# A nanobody against a DUF1805 domain-containing protein

The target is a DUF1805 domain-containing protein from a Lentisphaerota bacterium. All structures and outcomes here are computed predictions, untested by experiment.

Target sequence: MEIITVGGKQFTSYRIPFSGCNLLFISGETGALGCGYFSLEAANKFGHALAIVSGVNSFHDMMSAEVKACSEKAVEMGVTVGMSGAEALLKMN

Starting nanobody: EVQLVESGGGLVQAGESLRLSCAASGSLSNVVSMGWYRQPPGKQREGVAAIFRDGEEIYAESVKGRFAISKANAKNTVYLQMNSLRPEDTAVYYCKVAERGTTYWGQGTQVTVSS

A model of the two together, with the target as the first chain:
């Protein structure tokens, strides 16, 4: 667990080593950014704001990468496919 | 086809400054982020700084307060101002541009900081 700062706001970030790769997740108060291992089905079912980036191996990568998919709640908060992970985090929080 | 060309690297003394530039030789239409990575000798490449469409910037903790990223959108160019350089900043510095669907990398420019 590591605290990172984007736009003057703090986020809690998690790295889970798994089968030679990292599962990466950055949690804000009201929305989160997940790596490609996470799916949106549960987020849509429960009304959670979640955006997905892929091809990432560090939190810097996650923030710099293109959002590939996002939950319905994330869309309502202004997230679109093609924005950066950092931009999506700020939109959802 | 887009190519990224870095410049501004070199040999400097600890405490001095360098300014890196990275220019894209082609059209960029949907830039997601622009930034800098570095690979220190014998270590993995690591993120240094990035700048986003809305002007938001992120930095590695080791460079906060010393490095500043900026961009010139009309020139498709990203800059890294590196102040108060330390021997630990010695690395090959790579420019990265993330566009929708594609990521581009520069060839790298060597920065060497002697004590």
């Amino acid at each position: 667990m590591e605290i990172i700062t984007v736009g003057g706001k703090q986020f809690t970030s998690y790295r889970i080593p798994f089968s030679g790769c990292n599962l990466l997740f950055i949690s804000g108060e009201t929305g989160a950014l997940g790596c490609g291992y996470f799916s949106l089905e549960a987020a849509n079912k429960f009304g959670h704001a979640l955006a997905i980036v892929s091809g990432v191996n560090s939190f810097h990568d996650m923030m710099s990468a293109e959002v590939k998919a996002c939950s319905e709640k994330a869309v309502e908060m202004g997230v679109t496919v093609g924005m950066s992970g950092a931009e999506a985090l700020l939109k959802m929080n | 086809e887009v190519q990224l060309v870095e410049s501004g690297g070199g040999l400097v003394q600890a405490g001095e400054s360098l300014r890196l530039s990275c220019a894209a030789s082609g059209s960029l239409s949907n830039v997601v982020s622009m930034g800098w990575y570095r690979q220190p000798p014998g270590k993995q490449r690591e993120g240094v700084a990035a700048i986003f469409r809305d002007g938001e910037e992120i930095y590695a903790e080791s460079v906060k307060g010393r490095f500043a990223i900026s961009k010139a959108n009309a020139k498709n160019t990203v800059y890294l101002q590196m102040n108060s350089l330390r021997p630990e900043d010695t690395a090959v510095y790579y420019c990265k541009v993330a566009e929708r669907g594609t990521t581009y990398w520069g060839q790298g420019t060597q920065v060497t900081v002697s004590s």

Numbering runs sequentially along each chain, with no antibody scheme.

The binder's CDR1 places V32 against target E66 and S84, while its S33 hydrogen-bonds to the backbone of target S64. Framework Y37 meets target H60 and D61. CDR2 covers target M63 and A86 and forms a salt bridge with target E87, and CDR3 holds target E66. This design is the current lead as the trials begin.

## CDR2 and the target's helices

Binder I58 rests against target H60 and M63. Is the I58F variant's predicted binding stronger or weaker?

Stronger. The ring keeps both contacts and reaches target V6, although binder F52 loses touch with target S64. A broader side chain probably covers this largely nonpolar patch better. I58F enters the current lead.

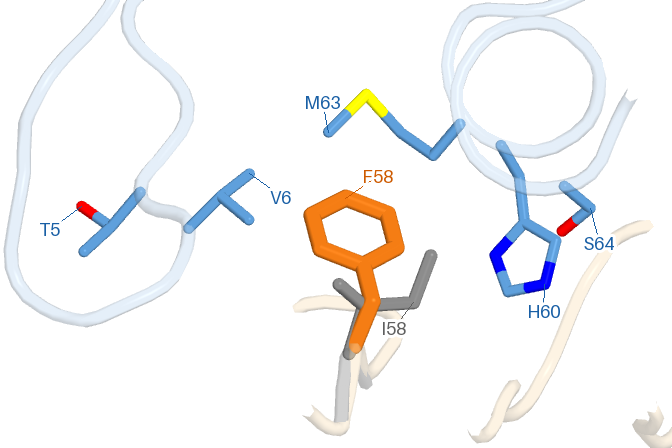
I58F near target V6, H60 and M63, with the old side chain gray, the new one orange and target residues blue. These views use one predicted model apiece and draw its polar contacts as dashes; the text goes by what most predictions agree on, which may be fewer bonds.

Binder S33 bonds to target S64, and binder F52 lies against target M63, S84 and A86. Does S33V+F52Y weaken the modelled interaction?

Yes, greatly, and no reliable placement emerges. Valine cannot make serine's side-chain hydrogen bond, but the tyrosine may also contribute.

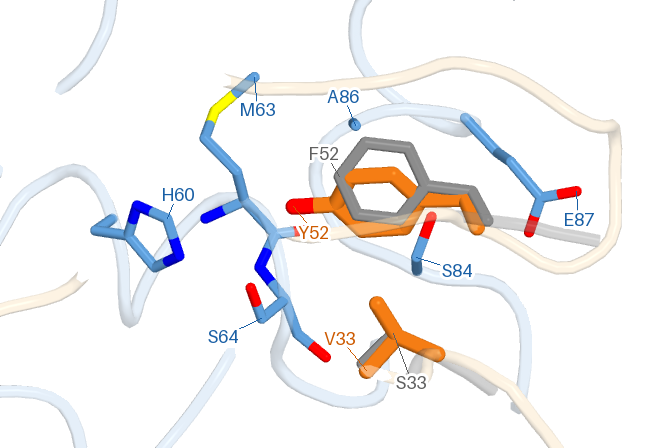
S33V+F52Y laid onto the earlier design's pose, near target M63, S64 and A86.

Binder F52 covers that same patch, while the backbone of binder G101 bonds to target E66. What is the expected affinity change for F52S+G101M?

A large decrease. M101 keeps the backbone bond, but S52 trades the ring's contacts for a hydrogen bond to target E87. Binder R53 also loses its bond to target G82. Lost nonpolar cover and the replaced glycine are both plausible causes.

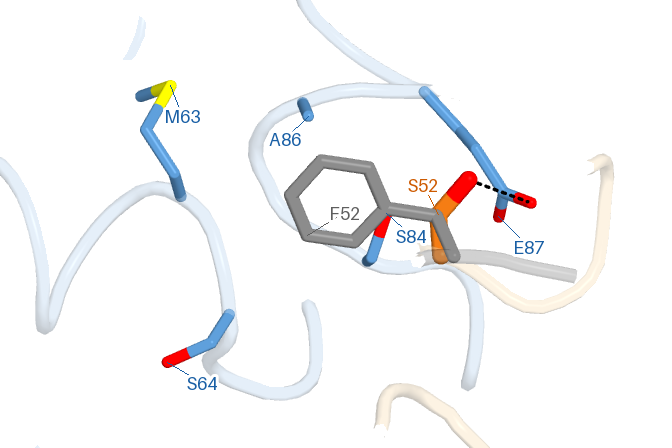
F52S near target M63, S84, A86 and E87.

Binder R53 bonds to the backbone of target G82, and binder D54 sits against target E87, a like charge. Would you expect R53H+D54P to make a better or a worse binder?

Neither; it is predicted to stay comparable. H53 bonds to target E87 instead, and P54 makes no lasting contact. Relieved repulsion may offset the lost bond, and the current lead stands.

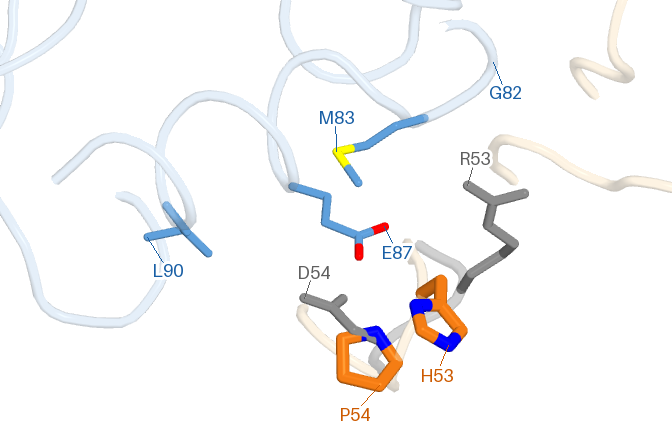
R53H+D54P near target G82 and E87.

## CDR1 and its neighbours around target S64 and E66

Binder S33 fits against target S64, and binder D54 lies beside target E87. Is predicted binding stronger or weaker with S33R+D54E?

Much weaker, with no dependable pose. Arginine may be too bulky for serine's place, and glutamate leaves the repulsion unresolved.

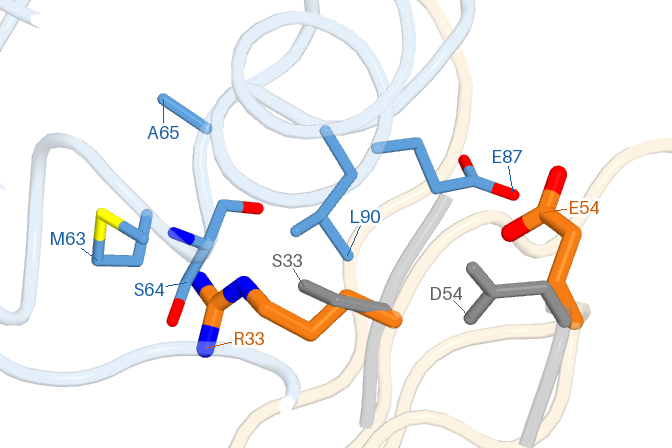
S33R+D54E laid onto the earlier design's pose, near target S64 and E87.

Binder S33 both touches and hydrogen-bonds to target S64. Does S33T alone weaken the predicted interaction?

Yes, sharply, and the binder's position becomes uncertain. Threonine retains a hydroxyl, so its extra methyl group probably crowds the site or turns that hydroxyl away.

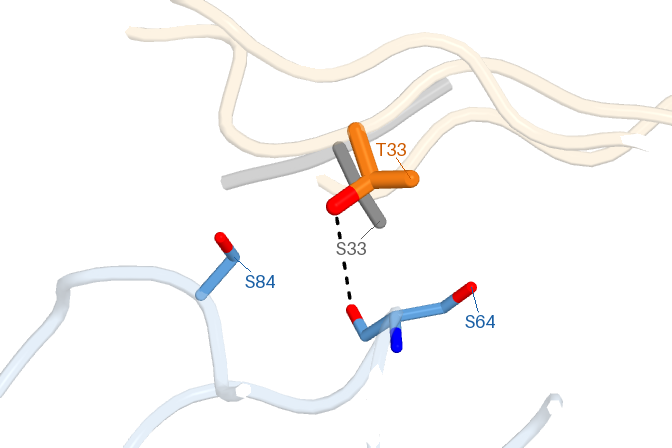
S33T near target S64 and S84.

Binder V32 touches target E66 and S84, and binder G101 bonds to that same glutamate. What affinity change is expected for V32P+G101Q?

A large decrease, without a trustworthy pose. Adding proline and removing glycine both restrict the backbone, so either loop could be distorted.

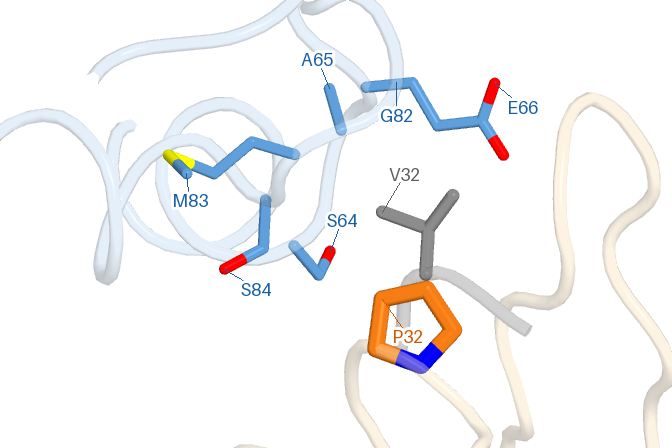
V32P near target E66 and S84.

Binder R53 bonds to target G82, while binder R100 touches target V81 and G82 and forms a salt bridge with target E66. Is R53A+R100F predicted to give a better or a worse binder?

A far worse one, which cannot be placed with confidence. Removing two positive charges beside the target's glutamates may be costly, though their separate effects are unknown.

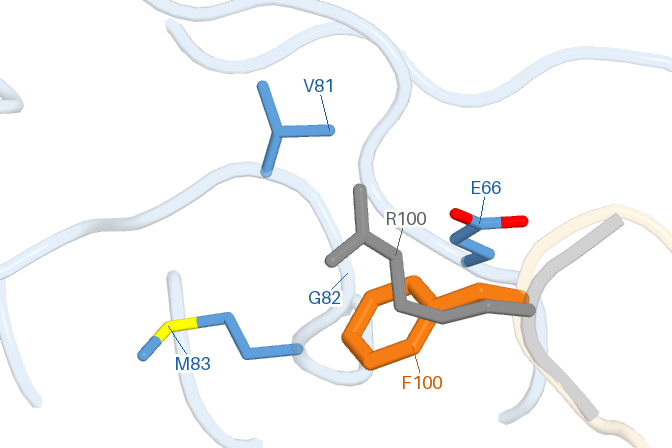
R100F laid onto the earlier design's pose, near target E66, V81 and G82.

Binder G101 holds target E66 through its backbone. Is the G101N variant's modelled binding stronger or weaker?

Much weaker, with no settled pose. This single mutation suggests that the loop needs glycine's small size or flexibility, which also fits the methionine and glutamine variants.

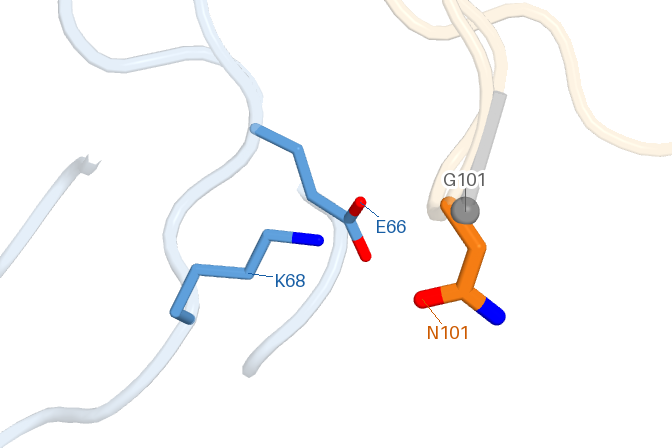
G101N laid onto the earlier design's pose, near target E66 and K68.

Binder S33 and R53 bond to the target backbone at S64 and G82, respectively. Does S33T+R53H weaken the predicted interaction?

Yes, severely, and the pose is again unreliable. S33T does similar damage alone, so it is the likely cause.

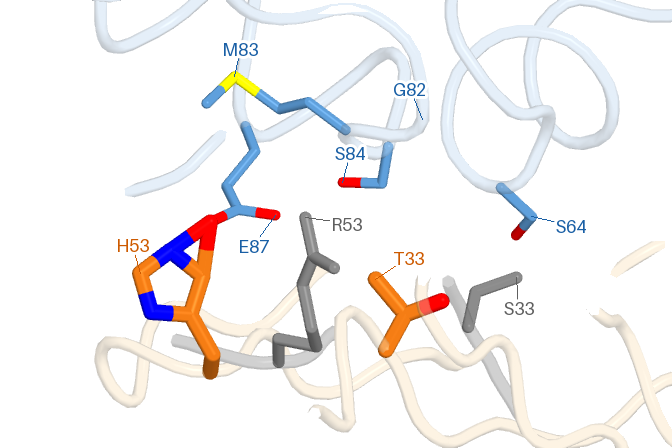
S33T+R53H near target S64, G82 and E87.

## CDR2 and CDR3 around target E87 and E66

Binder F52 contacts target M63, S84 and A86, and binder E56 now leans on target L90. What is the expected affinity change for F52V+E56I?

An increase. V52 touches target S84 and E87, I56 stays against target L90, and binder F58 exchanges target V6 for S64. Isoleucine should suit a leucine neighbour better than glutamate does, but neither mutation is tested alone. Both join the current lead.

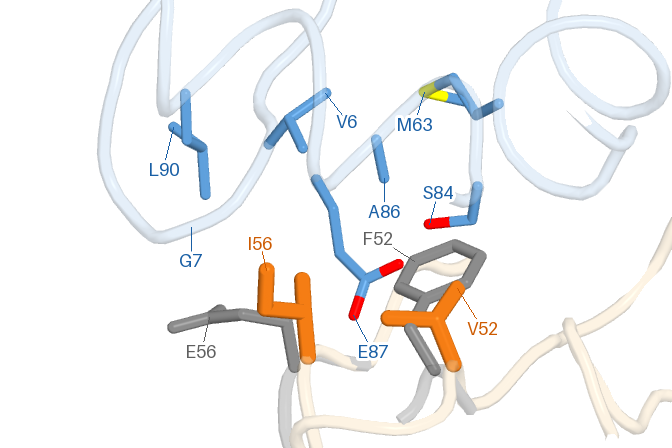
F52V+E56I near target S84, A86, E87 and L90.

Binder S33 bonds to target S64, and binder R100 pairs with target E66 and touches target G82. Should we expect a better or a worse binder from S33A+R100N?

A much worse one, by prediction. A33 still touches target S64 but lacks the hydrogen bond, while N100 makes only a backbone bond to target E66. Either loss could matter.

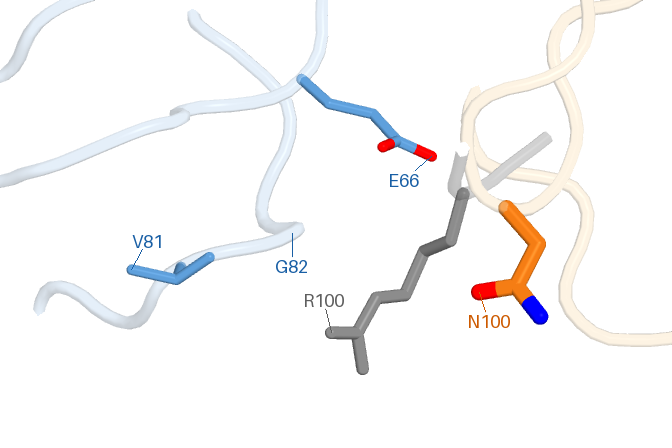
R100N near target E66, V81 and G82.

Binder D54 makes a backbone bond to target E87 despite their like charges, and binder A98 only grazes target S64. Is predicted binding stronger or weaker with D54R+A98H?

Stronger. R54 forms a salt bridge with target E87, while H98 settles against target A65 and E66 and hydrogen-bonds to the latter. Reversing the charge and filling spare room could both help. The current lead takes both mutations.

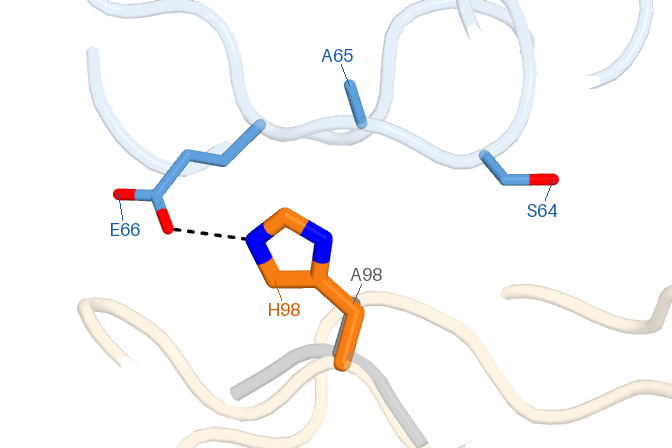
A98H near target S64, A65 and E66.

## The edges of the interface and target S64

Binder E99 just brushes target E66. Does E99D weaken the modelled interaction?

No, it is essentially unaffected. The shorter aspartate has no stable contact, but there was probably little to lose. The current lead keeps E99.

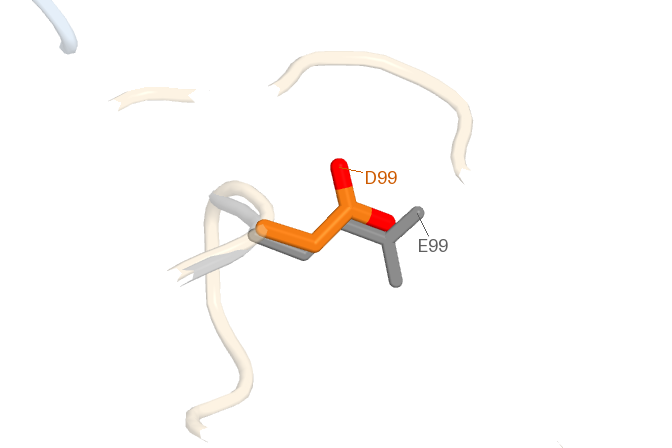
E99D, with no target residue close enough to draw.

Binder T103 makes no consistent contact with the target. What affinity change is expected for T103N?

None to speak of. Asparagine also stays clear, which probably explains the result, and the mutation is not kept.

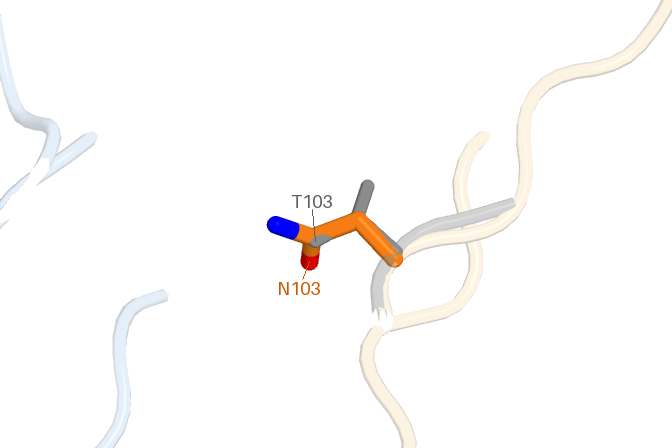
T103N, with no target residue close enough to draw.

Binder S33 bonds to target S64, and binder R53 now only skims target E87. Is S33Y+R53Y predicted to make a better or a worse binder?

A far worse one. Y33 bonds to target H60 and Y53 lies against target E87, but the serine's bond disappears. Binder V32, V52 and F58 also lose contacts, suggesting that the added bulk shifts the fit.

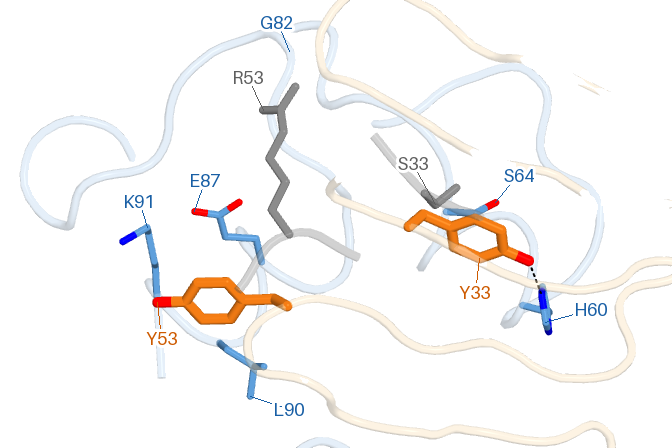
S33Y+R53Y near target H60, S64 and E87.

Binder E57 has no lasting target contact. Is the E57T variant's predicted binding stronger or weaker?

Neither; about equal. T57 grazes target V6 and G7, and binder K64 gains a hydrogen bond to target T5. These peripheral contacts seem to add little, and the current lead is unchanged.

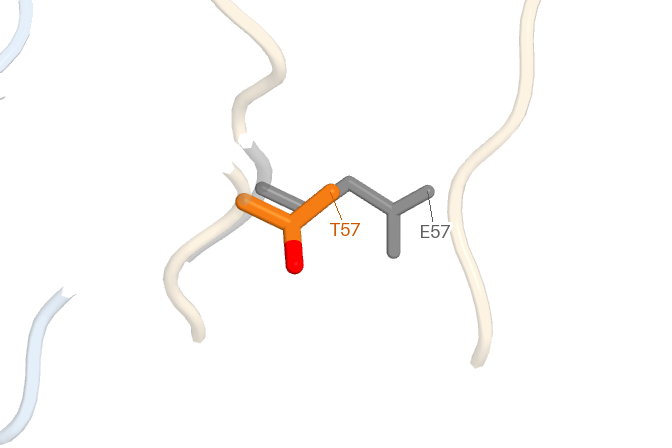
E57T, with no target residue close enough to draw.

Neither G55 nor E57 of the binder holds on to the target. Does G55D+E57T weaken the predicted interaction?

No, it hardly changes. D55 stays clear and T57 only brushes target G7, so both probably lie too far out to matter. Neither is kept.

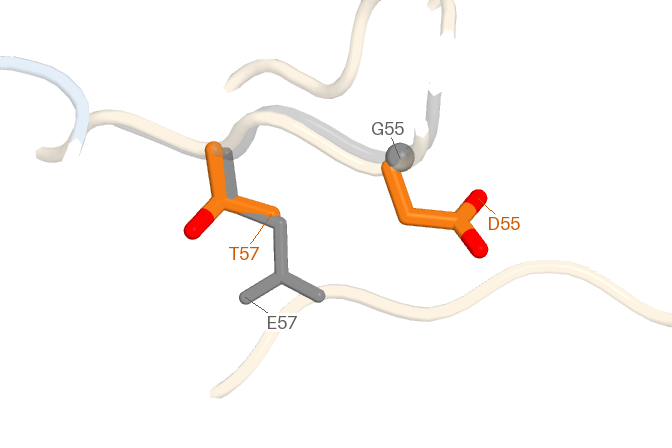
G55D+E57T, with no target residue close enough to draw.

## What this target wants

The best design carries F52V+D54R+E56I+I58F+A98H. It is predicted to bind far better than the start, with a confidently modelled interface.

Final nanobody: EVQLVESGGGLVQAGESLRLSCAASGSLSNVVSMGWYRQPPGKQREGVAAIVRRGIEFYAESVKGRFAISKANAKNTVYLQMNSLRPEDTAVYYCKVHERGTTYWGQGTQVTVSS

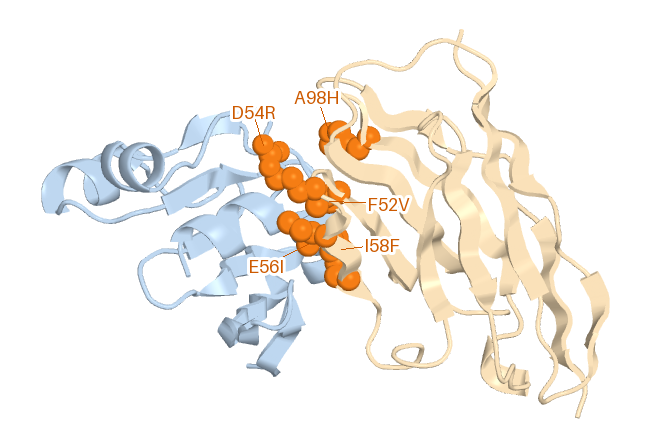
The final complex, with the target pale blue, the binder pale orange and side chains that differ from the start as orange spheres.

The predictions favor keeping binder S33 against the backbone of target S64 and binder G101 against target E66. Every variant replacing either fares far worse, and S33T and G101N each do so alone. Binder V32, Y37 and R100 remain in the interface, though none is tested by itself.

They also favor nonpolar cover from CDR2: an aromatic ring at binder position 58 over target H60 and M63, with V52 by target S84 and I56 on target L90. The target's glutamates appear to suit positive or hydrogen-bonding partners, namely binder R54 for E87 and binder H98 for E66. Apart from I58F, these gains come in pairs, so individual credit is uncertain.

The modelled results argue against bulk or branching at binder position 33, a side chain at 101 and, more tentatively, an acid facing target E87. The mutations tried at binder positions 55, 57, 99 and 103 make little predicted difference.